The target was HisH, the glutaminase subunit of imidazole glycerol phosphate synthase. Its site combined several loops with parts of helices and strands, presenting both hydrophobic and polar groups to an 84-residue helical minibinder.

Target sequence: MINITIIDTGCANLSSVKFAFDRLGYNTEITFDLNKIKSADKLILPGVGTANAAMYNLQERQLIETIQNLTQPVLGICLGMQLMTEFSEEGNVPTLNLISGKTNRIPDTGLPLPQMGWNRVQFVKNCPLFDGIVQNSHFYFVHSYAVSPNEHSVAISNYGVNFSAAIAKENFYGVQFHPERSGKNGALLLKNFVEKVPF

Starting binder sequence: PPKRDEGVSENEYILIFFAVLGVADMLVEGSNLKKINKVLKRDFGVEATDENWEKIKSYIPSNERAMTEEEERKAYDLFKKMMQ

Backbone model:
């Protein structure tokens, strides 16, 4: 049985992610124990909250260097994706610097912030996360900050401007949406992370 | 989702909304106050009282149907109060 660990960032929504894996038949552990994180087969970097609060918690738990040195597949969800970049305007804080890019507030284009609801996700590069998912399928978004499209974007969405719906580099994958709340396609994405993303 | 109230930050609004959604999922699964409080405490740093629990059961359906706008608003206001 594959060992999937949910990194306890001290942020909200950890239980919903665990429940999504439970529904798929995968057992997961929420922890900030360094040894359990280092020994996990695959990891989830989850969270709902502010980037500065999350980075503070990771620093207090001495997790930053451990996460930066992980070689196993890691999936960042929502805040977790943003933490993988270099910097976040949400609290003006340096983040984990795993994938080039910056998290910025979505520009005021007349659409309400936060974005809250279903939006199309356009896959722009091959990525095992998307195996068997129809192009331009809808996923559930809740966020006011985003990563602009760059060379690491594997999916793009639009909310007044284009933004990275997903990014990937080496063993690090991130999605801006909440697969744990995105129905069958969200569930399939989580399953693909476990079953299709290579070690 | 309910309209965000004046004086509630975007982060607070998102957290309140995720607390409502998380509890709604647990009610569909048949959870009780003890199980819900384990999640609320871990994820949001709050605990529901017995009085809160009666309101939760009243505002949030325990079956798979969606909340009405009125139910959503009442649930949101309850969790907002709990989280302040």
């Amino acid at each position: 049985m594959i060992n999937i660990t949910i990194i306890d960032t001290g942020c909200a929504n950890l239980s919903s992610v665990k429940f999504a894996f439970d529904r798929l038949g995968y057992n997961t552990e929420i922890t900030f124990d360094l040894n359990k994180i280092k020994s996990a087969d695959k990891l989830i970097l989850p969270g709902v909250g502010t980037a500065n609060a999350a980075m503070y918690n990771l620093q207090e738990r001495q997790l930053i260097e451990t996460i930066q040195n992980l070689t196993q597949p890691v999936l960042g969800i929502c805040l977790g994706m943003q933490l993988m970049t270099e910097f976040s305007e949400e609290g003006n804080v340096p983040t984990l610097n795993l994938i080039s890019g910056k998290t910025n507030r979505i520009p005021d284009t007349g659409l309400p912030l936060p974005q809250m609801g279903w939006n199309r996700v356009q896959f722009v590069k091959n990525c095992p996360l998307f195996d068997g998912i129809v192009q331009n399928s809808h996923f559930y978004f809740v966020h006011s900050y985003a990563v602009s499209p760059n060379e690491h974007s594997v999916a793009i969405s639009n909310y007044g401007v284009n933004f990275s719906a997903a990014i990937a580099k080496e063993n690090f994958y991130g999605v801006q949406f909440h697969p744990e709340r995105s129905g069958k396609n969200g569930a399939l994405l989580l399953k693909n992370f476990v079953e299709k993303v290579p070690f | 989702p309910p309209k965000r109230d004046e004086g509630v930050s975007e982060n607070e609004y998102i957290l309140i909304f995720f607390a409502v959604l998380g509890v709604a999922d647990m009610l569909v699964e048949g959870s009780n106050l003890k199980k819900i409080n384990k999640v609320l405490k871990r994820d949001f740093g709050v605990e529901a009282t017995d009085e809160n629990w009666e309101k939760i059961k009243s505002y949030i359906p325990s079956n798979e149907r969606a909340m009405t706008e009125e139910e959503e608003r009442k649930a949101y206001d309850l969790f907002k109060k709990m989280m302040q």

All structures and effects on binding described here were computed by a predictive model, and none was measured.

In the starting design, binder helix 1 laid Y13, I14, L15, F17 and F18 against a surface that included target V48, P114, M116 and V142. On either side, binder E10 and D25 formed salt bridges with target R105 and R181, respectively, while helix 2 met target residues A12 to S15. Each step mutated the best design so far, called the parent.

The first step, L15P, scored far below the parent. Binder L15 had rested against target V48, and the variant could not be placed on the target with confidence. Proline lacks the amide hydrogen needed for helical hydrogen bonding, so it probably distorted helix 1 as well as removing a hydrophobic contact.

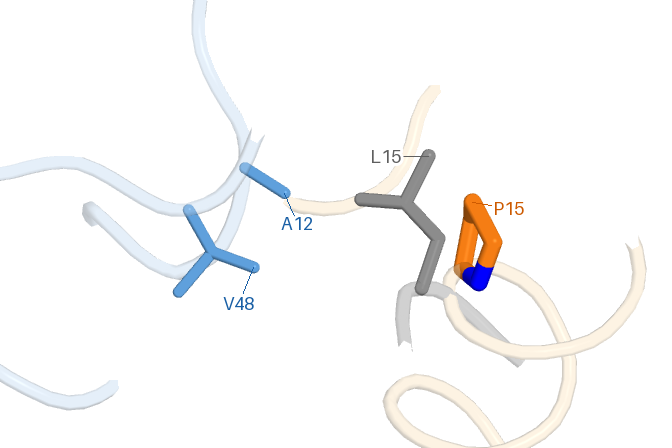
L15P laid onto the parent's pose near target A12 and V48, with the old side chain in gray, the new one in orange and target residues in blue. In every panel, a dashed line is a polar contact in that particular model; the text counts only contacts that most of the models share.

With F44Y, in helix 2, the modelled interaction became much weaker. Binder F44 had packed against target A12, whereas the variant had no reliable binding position. Tyrosine adds only a hydroxyl, which may have been hard to accommodate in this parent.

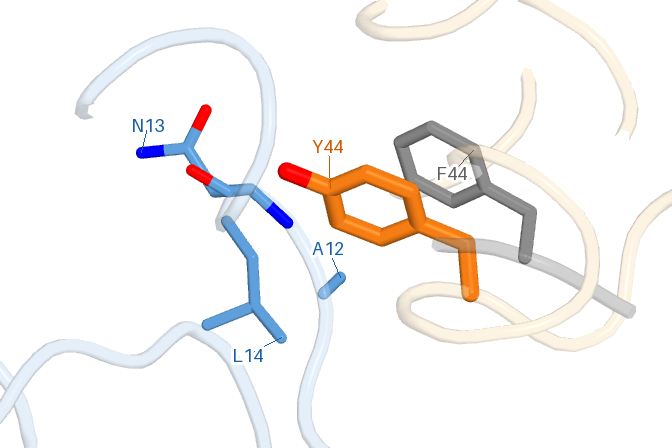
F44Y laid onto the parent's pose, with target A12, N13 and L14.

The next mutation, I16V in helix 1, was predicted to impair binding severely. Binder I16 had no steady contact with the target, so contacts did not explain why the complex became uncertain. The lost methyl group may have supported the binder's own fold.

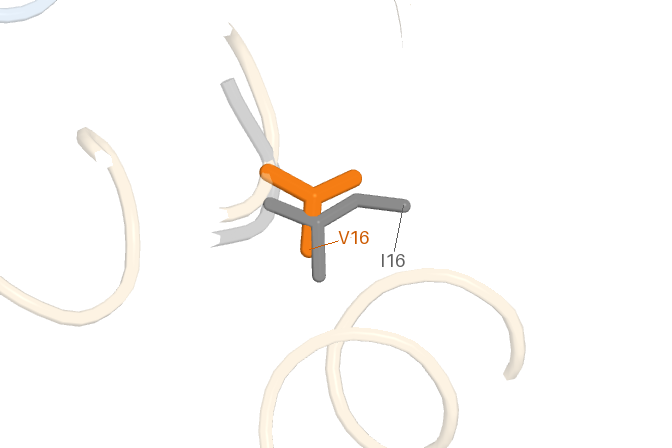
I16V, with no target residue close enough to be drawn.

V39T made the design far less likely to bind, by the model. From helix 2, binder V39 had leaned on target S15, and no dependable arrangement emerged with threonine. The two side chains are similar in size, which suggested that added polarity or threonine's poor helix propensity was responsible.

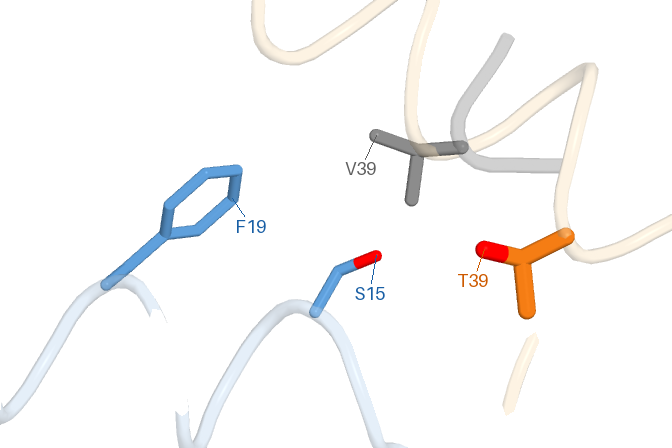
V39T laid onto the parent's pose, with target S15 and F19.

The F18E variant scored below the parent. The ring of binder F18, in helix 1, had touched target N13, V48, V142 and H178. Glutamate instead made a hydrogen bond to target N13 and a salt bridge with R181, while binder L21 gained packing against target Y140 and a backbone hydrogen bond to R181. These additions apparently could not repay the loss of aromatic packing and the cost of drawing a charge away from water.

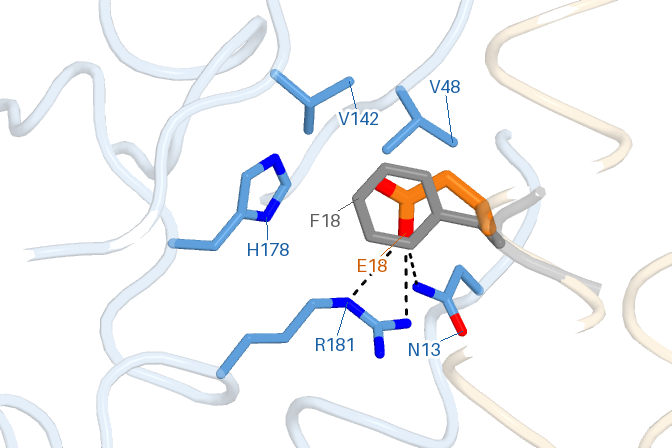
F18E among target N13, V48, V142, H178 and R181.

D25P weakened the modelled interaction greatly. The mutation removed the carboxylate that had paired with target R181, and the binder's placement became unreliable. Both the missing salt bridge and proline's strain on helix 1 could have contributed.

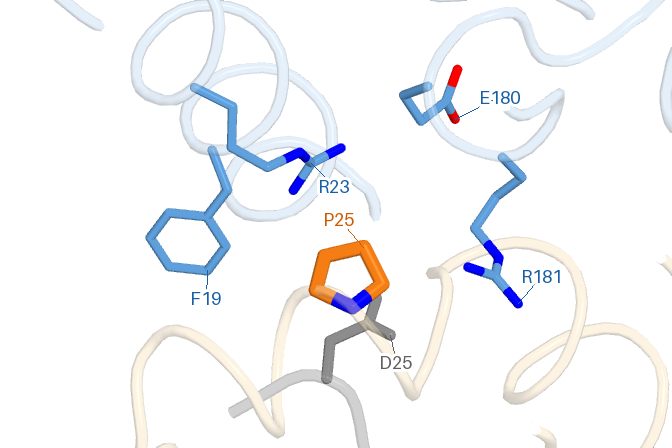
D25P, with target F19, R23, E180 and R181.

S31A, in a binder loop, was predicted to improve binding and gave the new parent. Neither serine nor alanine contacted the target steadily, but binder F17 gained packing against target Y140. The benefit was presumably indirect, perhaps through a change in how the loop positioned the neighbouring helices.

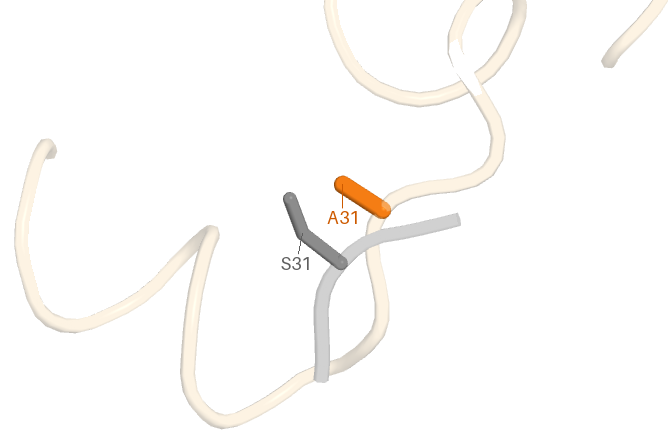
S31A, with no target residue near enough to appear.

L33Q, in helix 2, scored about level with this parent and was not retained at this step. Neither side chain had a lasting contact with the target, consistent with a position that could accept a polar residue.

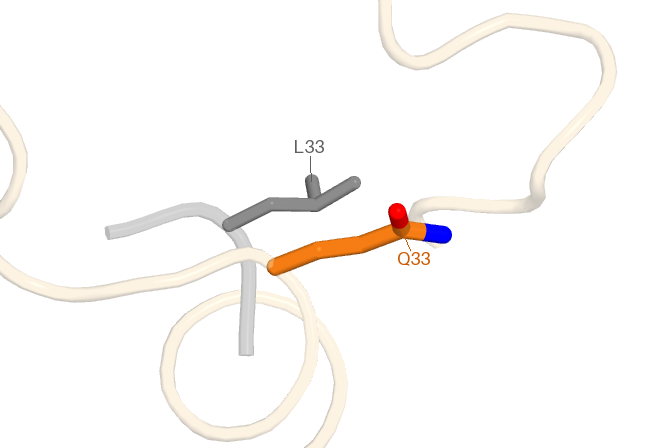
L33Q, with no target residue within drawing range.

The following step combined L33Q with F44Y and scored above the parent, so both mutations were carried forward alongside S31A. Binder Q33 still made no steady target contact, Y44 packed against target A12 as phenylalanine had, and binder K35 gained a contact with target F19. Because L33Q alone had been neutral, adding tyrosine appeared to make the difference. Yet F44Y had scored very poorly in the starting design, so its effect evidently depended on S31A, L33Q or both, in a way the contacts did not explain.

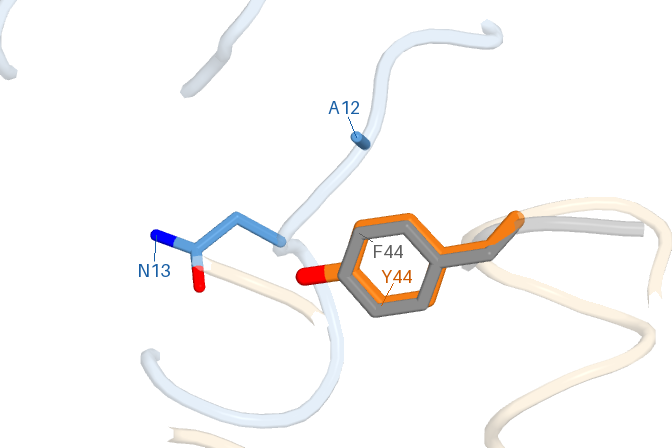
F44Y beside target A12 and N13.

Y44M then left the design much less likely to bind, by the model. Without the ring that had lain against target A12, no convincing complex was found. Methionine is hydrophobic but flexible, and this position may have needed the rigid shape of an aromatic side chain, even though a ring had not sufficed in every background.

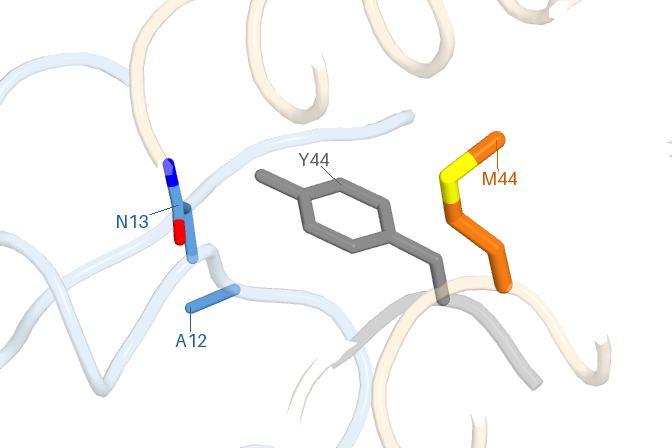
Y44M beside target A12 and N13.

Together, D25Y and M26L were predicted to impair binding sharply. In the parent, these helix 1 residues had supplied the salt bridge to target R181 and packing against target F19, respectively, but the variant could not be docked confidently. Tyrosine removed the negative charge, and leucine replaced a pliable chain with a branched one. Their separate effects could not be distinguished.

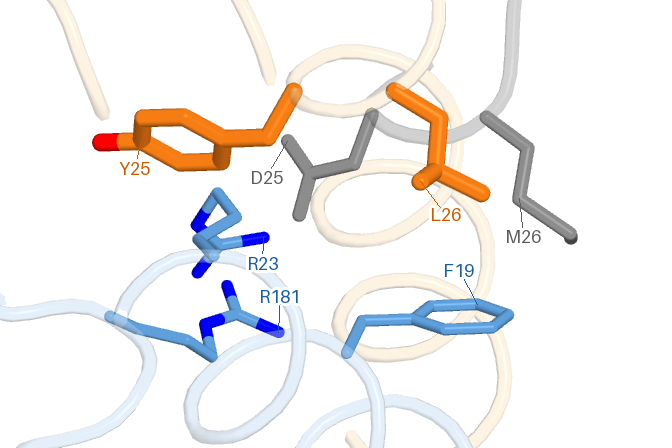
D25Y and M26L, with target F19, R23 and R181.

D25P, now made in the parent carrying S31A, L33Q and F44Y, scored far below it. Target R181 again lost its acidic partner, and the binding position was again uncertain. Unlike F44Y, this mutation fared badly in both backgrounds, as might be expected if it disturbed the helix backbone as well as the charge pair.

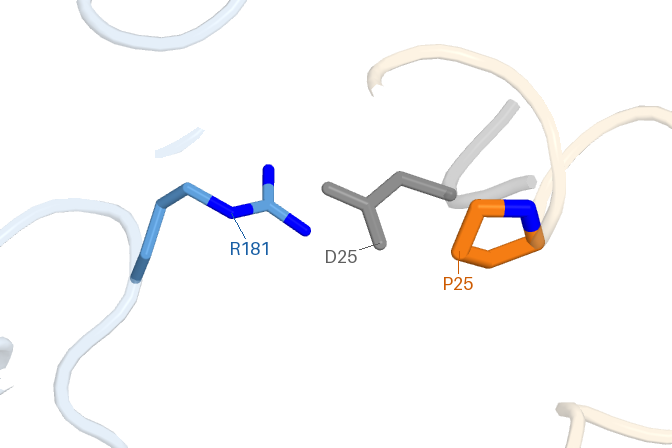
D25P laid onto the parent's pose, with target R181.

When Y13E was paired with R42Y, the modelled interaction got far weaker. In helix 1, binder Y13 had covered target P114 and M116, whereas glutamate reached only M116. In helix 2, binder R42 had packed against target I30, whereas tyrosine hydrogen-bonded to target D8. Binder L15 also regained its contact with target V48, which this parent lacked. Lost packing at either mutated position could have outweighed these gains, and neither mutation could be blamed alone.

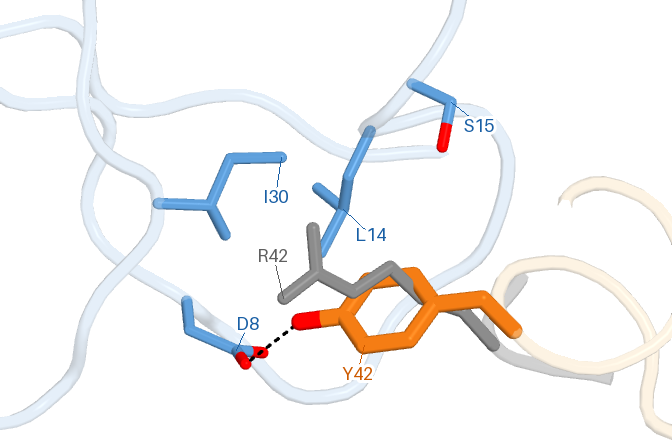
R42Y, with target D8, L14, S15 and I30.

E69K, in helix 4, strengthened the modelled interaction and was kept in the parent. Position 69 had no steady target contact before or after. Elsewhere, binder L15 picked up target V48 while binder K35 left target F19. The charge reversal may have altered electrostatics within the binder, but the contacts offered no direct explanation.

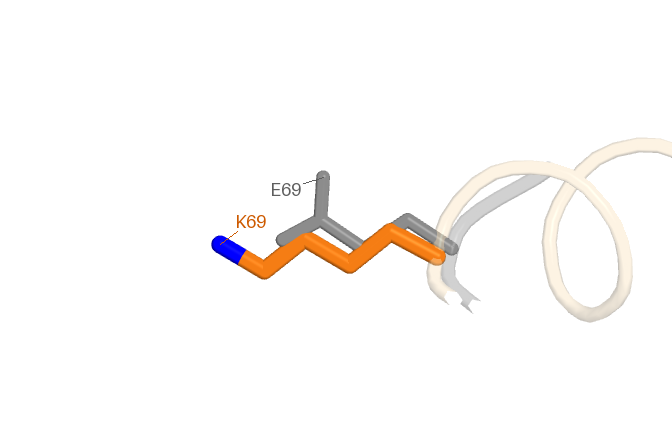
E69K, with no target residue close enough to be shown.

R42M left predicted binding about the same, and the parent kept its arginine. Binder R42 had lain against target I30, while methionine only grazed target S15 and I30. Neither the positive charge nor close packing at this position seemed to contribute much.

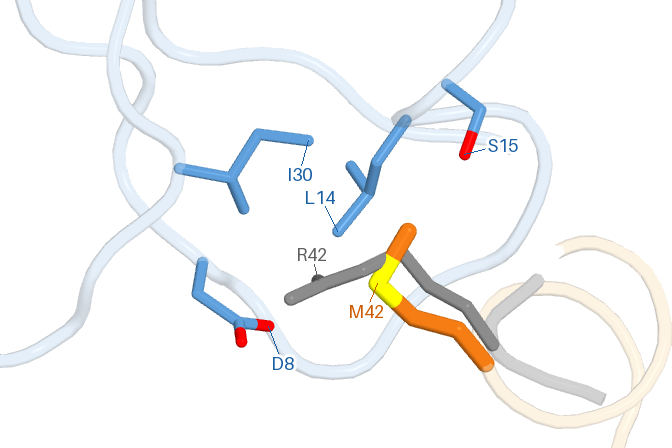
R42M, with target D8, L14, S15 and I30.

The helix 2 double mutation V39Q and D43L scored far below the parent. Binder V39 had touched target S15 and F19, but glutamine found no steady partner. Binder D43 had nestled against target N13, L14 and S15, hydrogen-bonding to the backbone of L14 and S15 and to the S15 side chain. Leucine, whose side chain cannot form such bonds, lay against target G10 and C11 instead.

The changes spread across the interface. Binder E10 gained a contact with target L113, and binder D25 packed against and hydrogen-bonded to target S16, while binder L15, F18 and R42 lost contacts with target V48, R181 and I30, respectively. This pattern suggested that the binder had shifted once helix 2 lost its hold, although the step did not separate the two mutations.

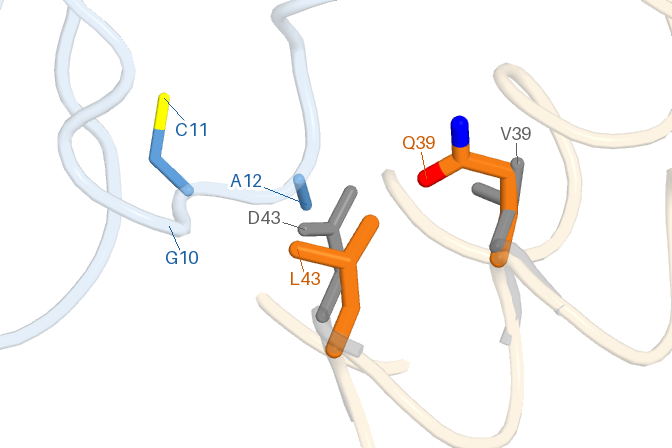
D43L and V39Q, with the parent binder laid onto the new pose near target G10, C11 and A12.

D43Y on its own made binding far less likely, by the model. Tyrosine still touched target L14 and S15 but made none of aspartate's hydrogen bonds. Binder Y44 gained a hydrogen bond to the backbone of target A12, yet binder L15, F17 and R42 parted from target V48, Y140 and I30, respectively. A small carboxylate is well suited to accepting hydrogen bonds from backbone amides at the start of a helix, where target L14 and S15 sat. That fit probably explained why neither variant with a bulkier, uncharged residue here approached the parent.

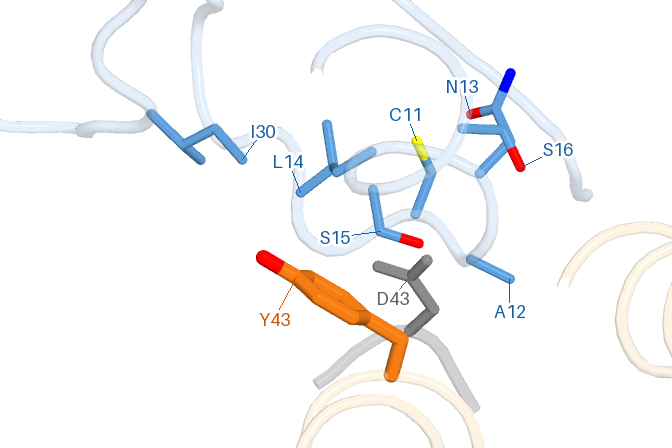
D43Y, with target C11, A12, N13, L14, S15, S16 and I30.

The best design overall carried S31A, L33Q, F44Y and E69K. It scored far above the starting design, and its interface was predicted with confidence.

Final binder sequence: PPKRDEGVSENEYILIFFAVLGVADMLVEGANQKKINKVLKRDYGVEATDENWEKIKSYIPSNERAMTKEEERKAYDLFKKMMQ

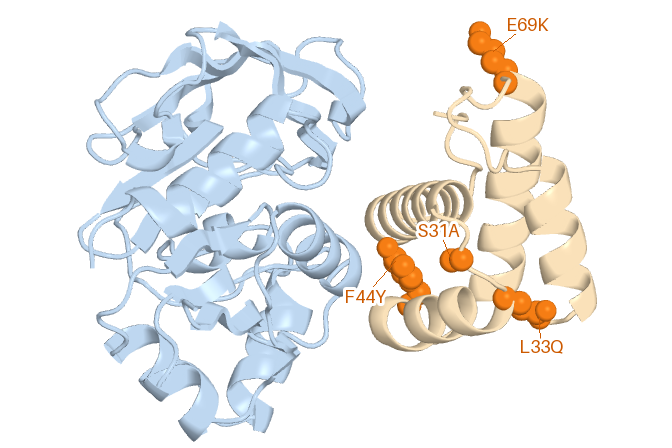
The final complex, with the target in pale blue, the binder in pale orange and the side chains that differ from the start as orange spheres.

Against this target, the predictions favored a binder with a hydrophobic, aromatic face on helix 1. Binder F18 lay against target V48, V142 and H178, supported by binder Y13, I14, L15 and F17 across a surface extending to target P114, M116 and Y140. Acidic residues at binder positions 10 and 25 flanked this face and paired with target R105 and R181, although E10 was never varied. On helix 2, the model preferred a small hydrophobic residue at 39, a hydrogen-bonding aspartate at 43 and an aromatic ring at 44, with the choice of ring depending on the rest of the sequence.

The predictions argued against proline in helix 1, charge in place of its aromatic residues, bulky replacements for D43 and even the shortening of binder I16. Three of the four retained mutations made no steady target contact, so the favored approach was to preserve the chemistry of the interface and vary the positions around it, judging each mutation in the background that would carry it.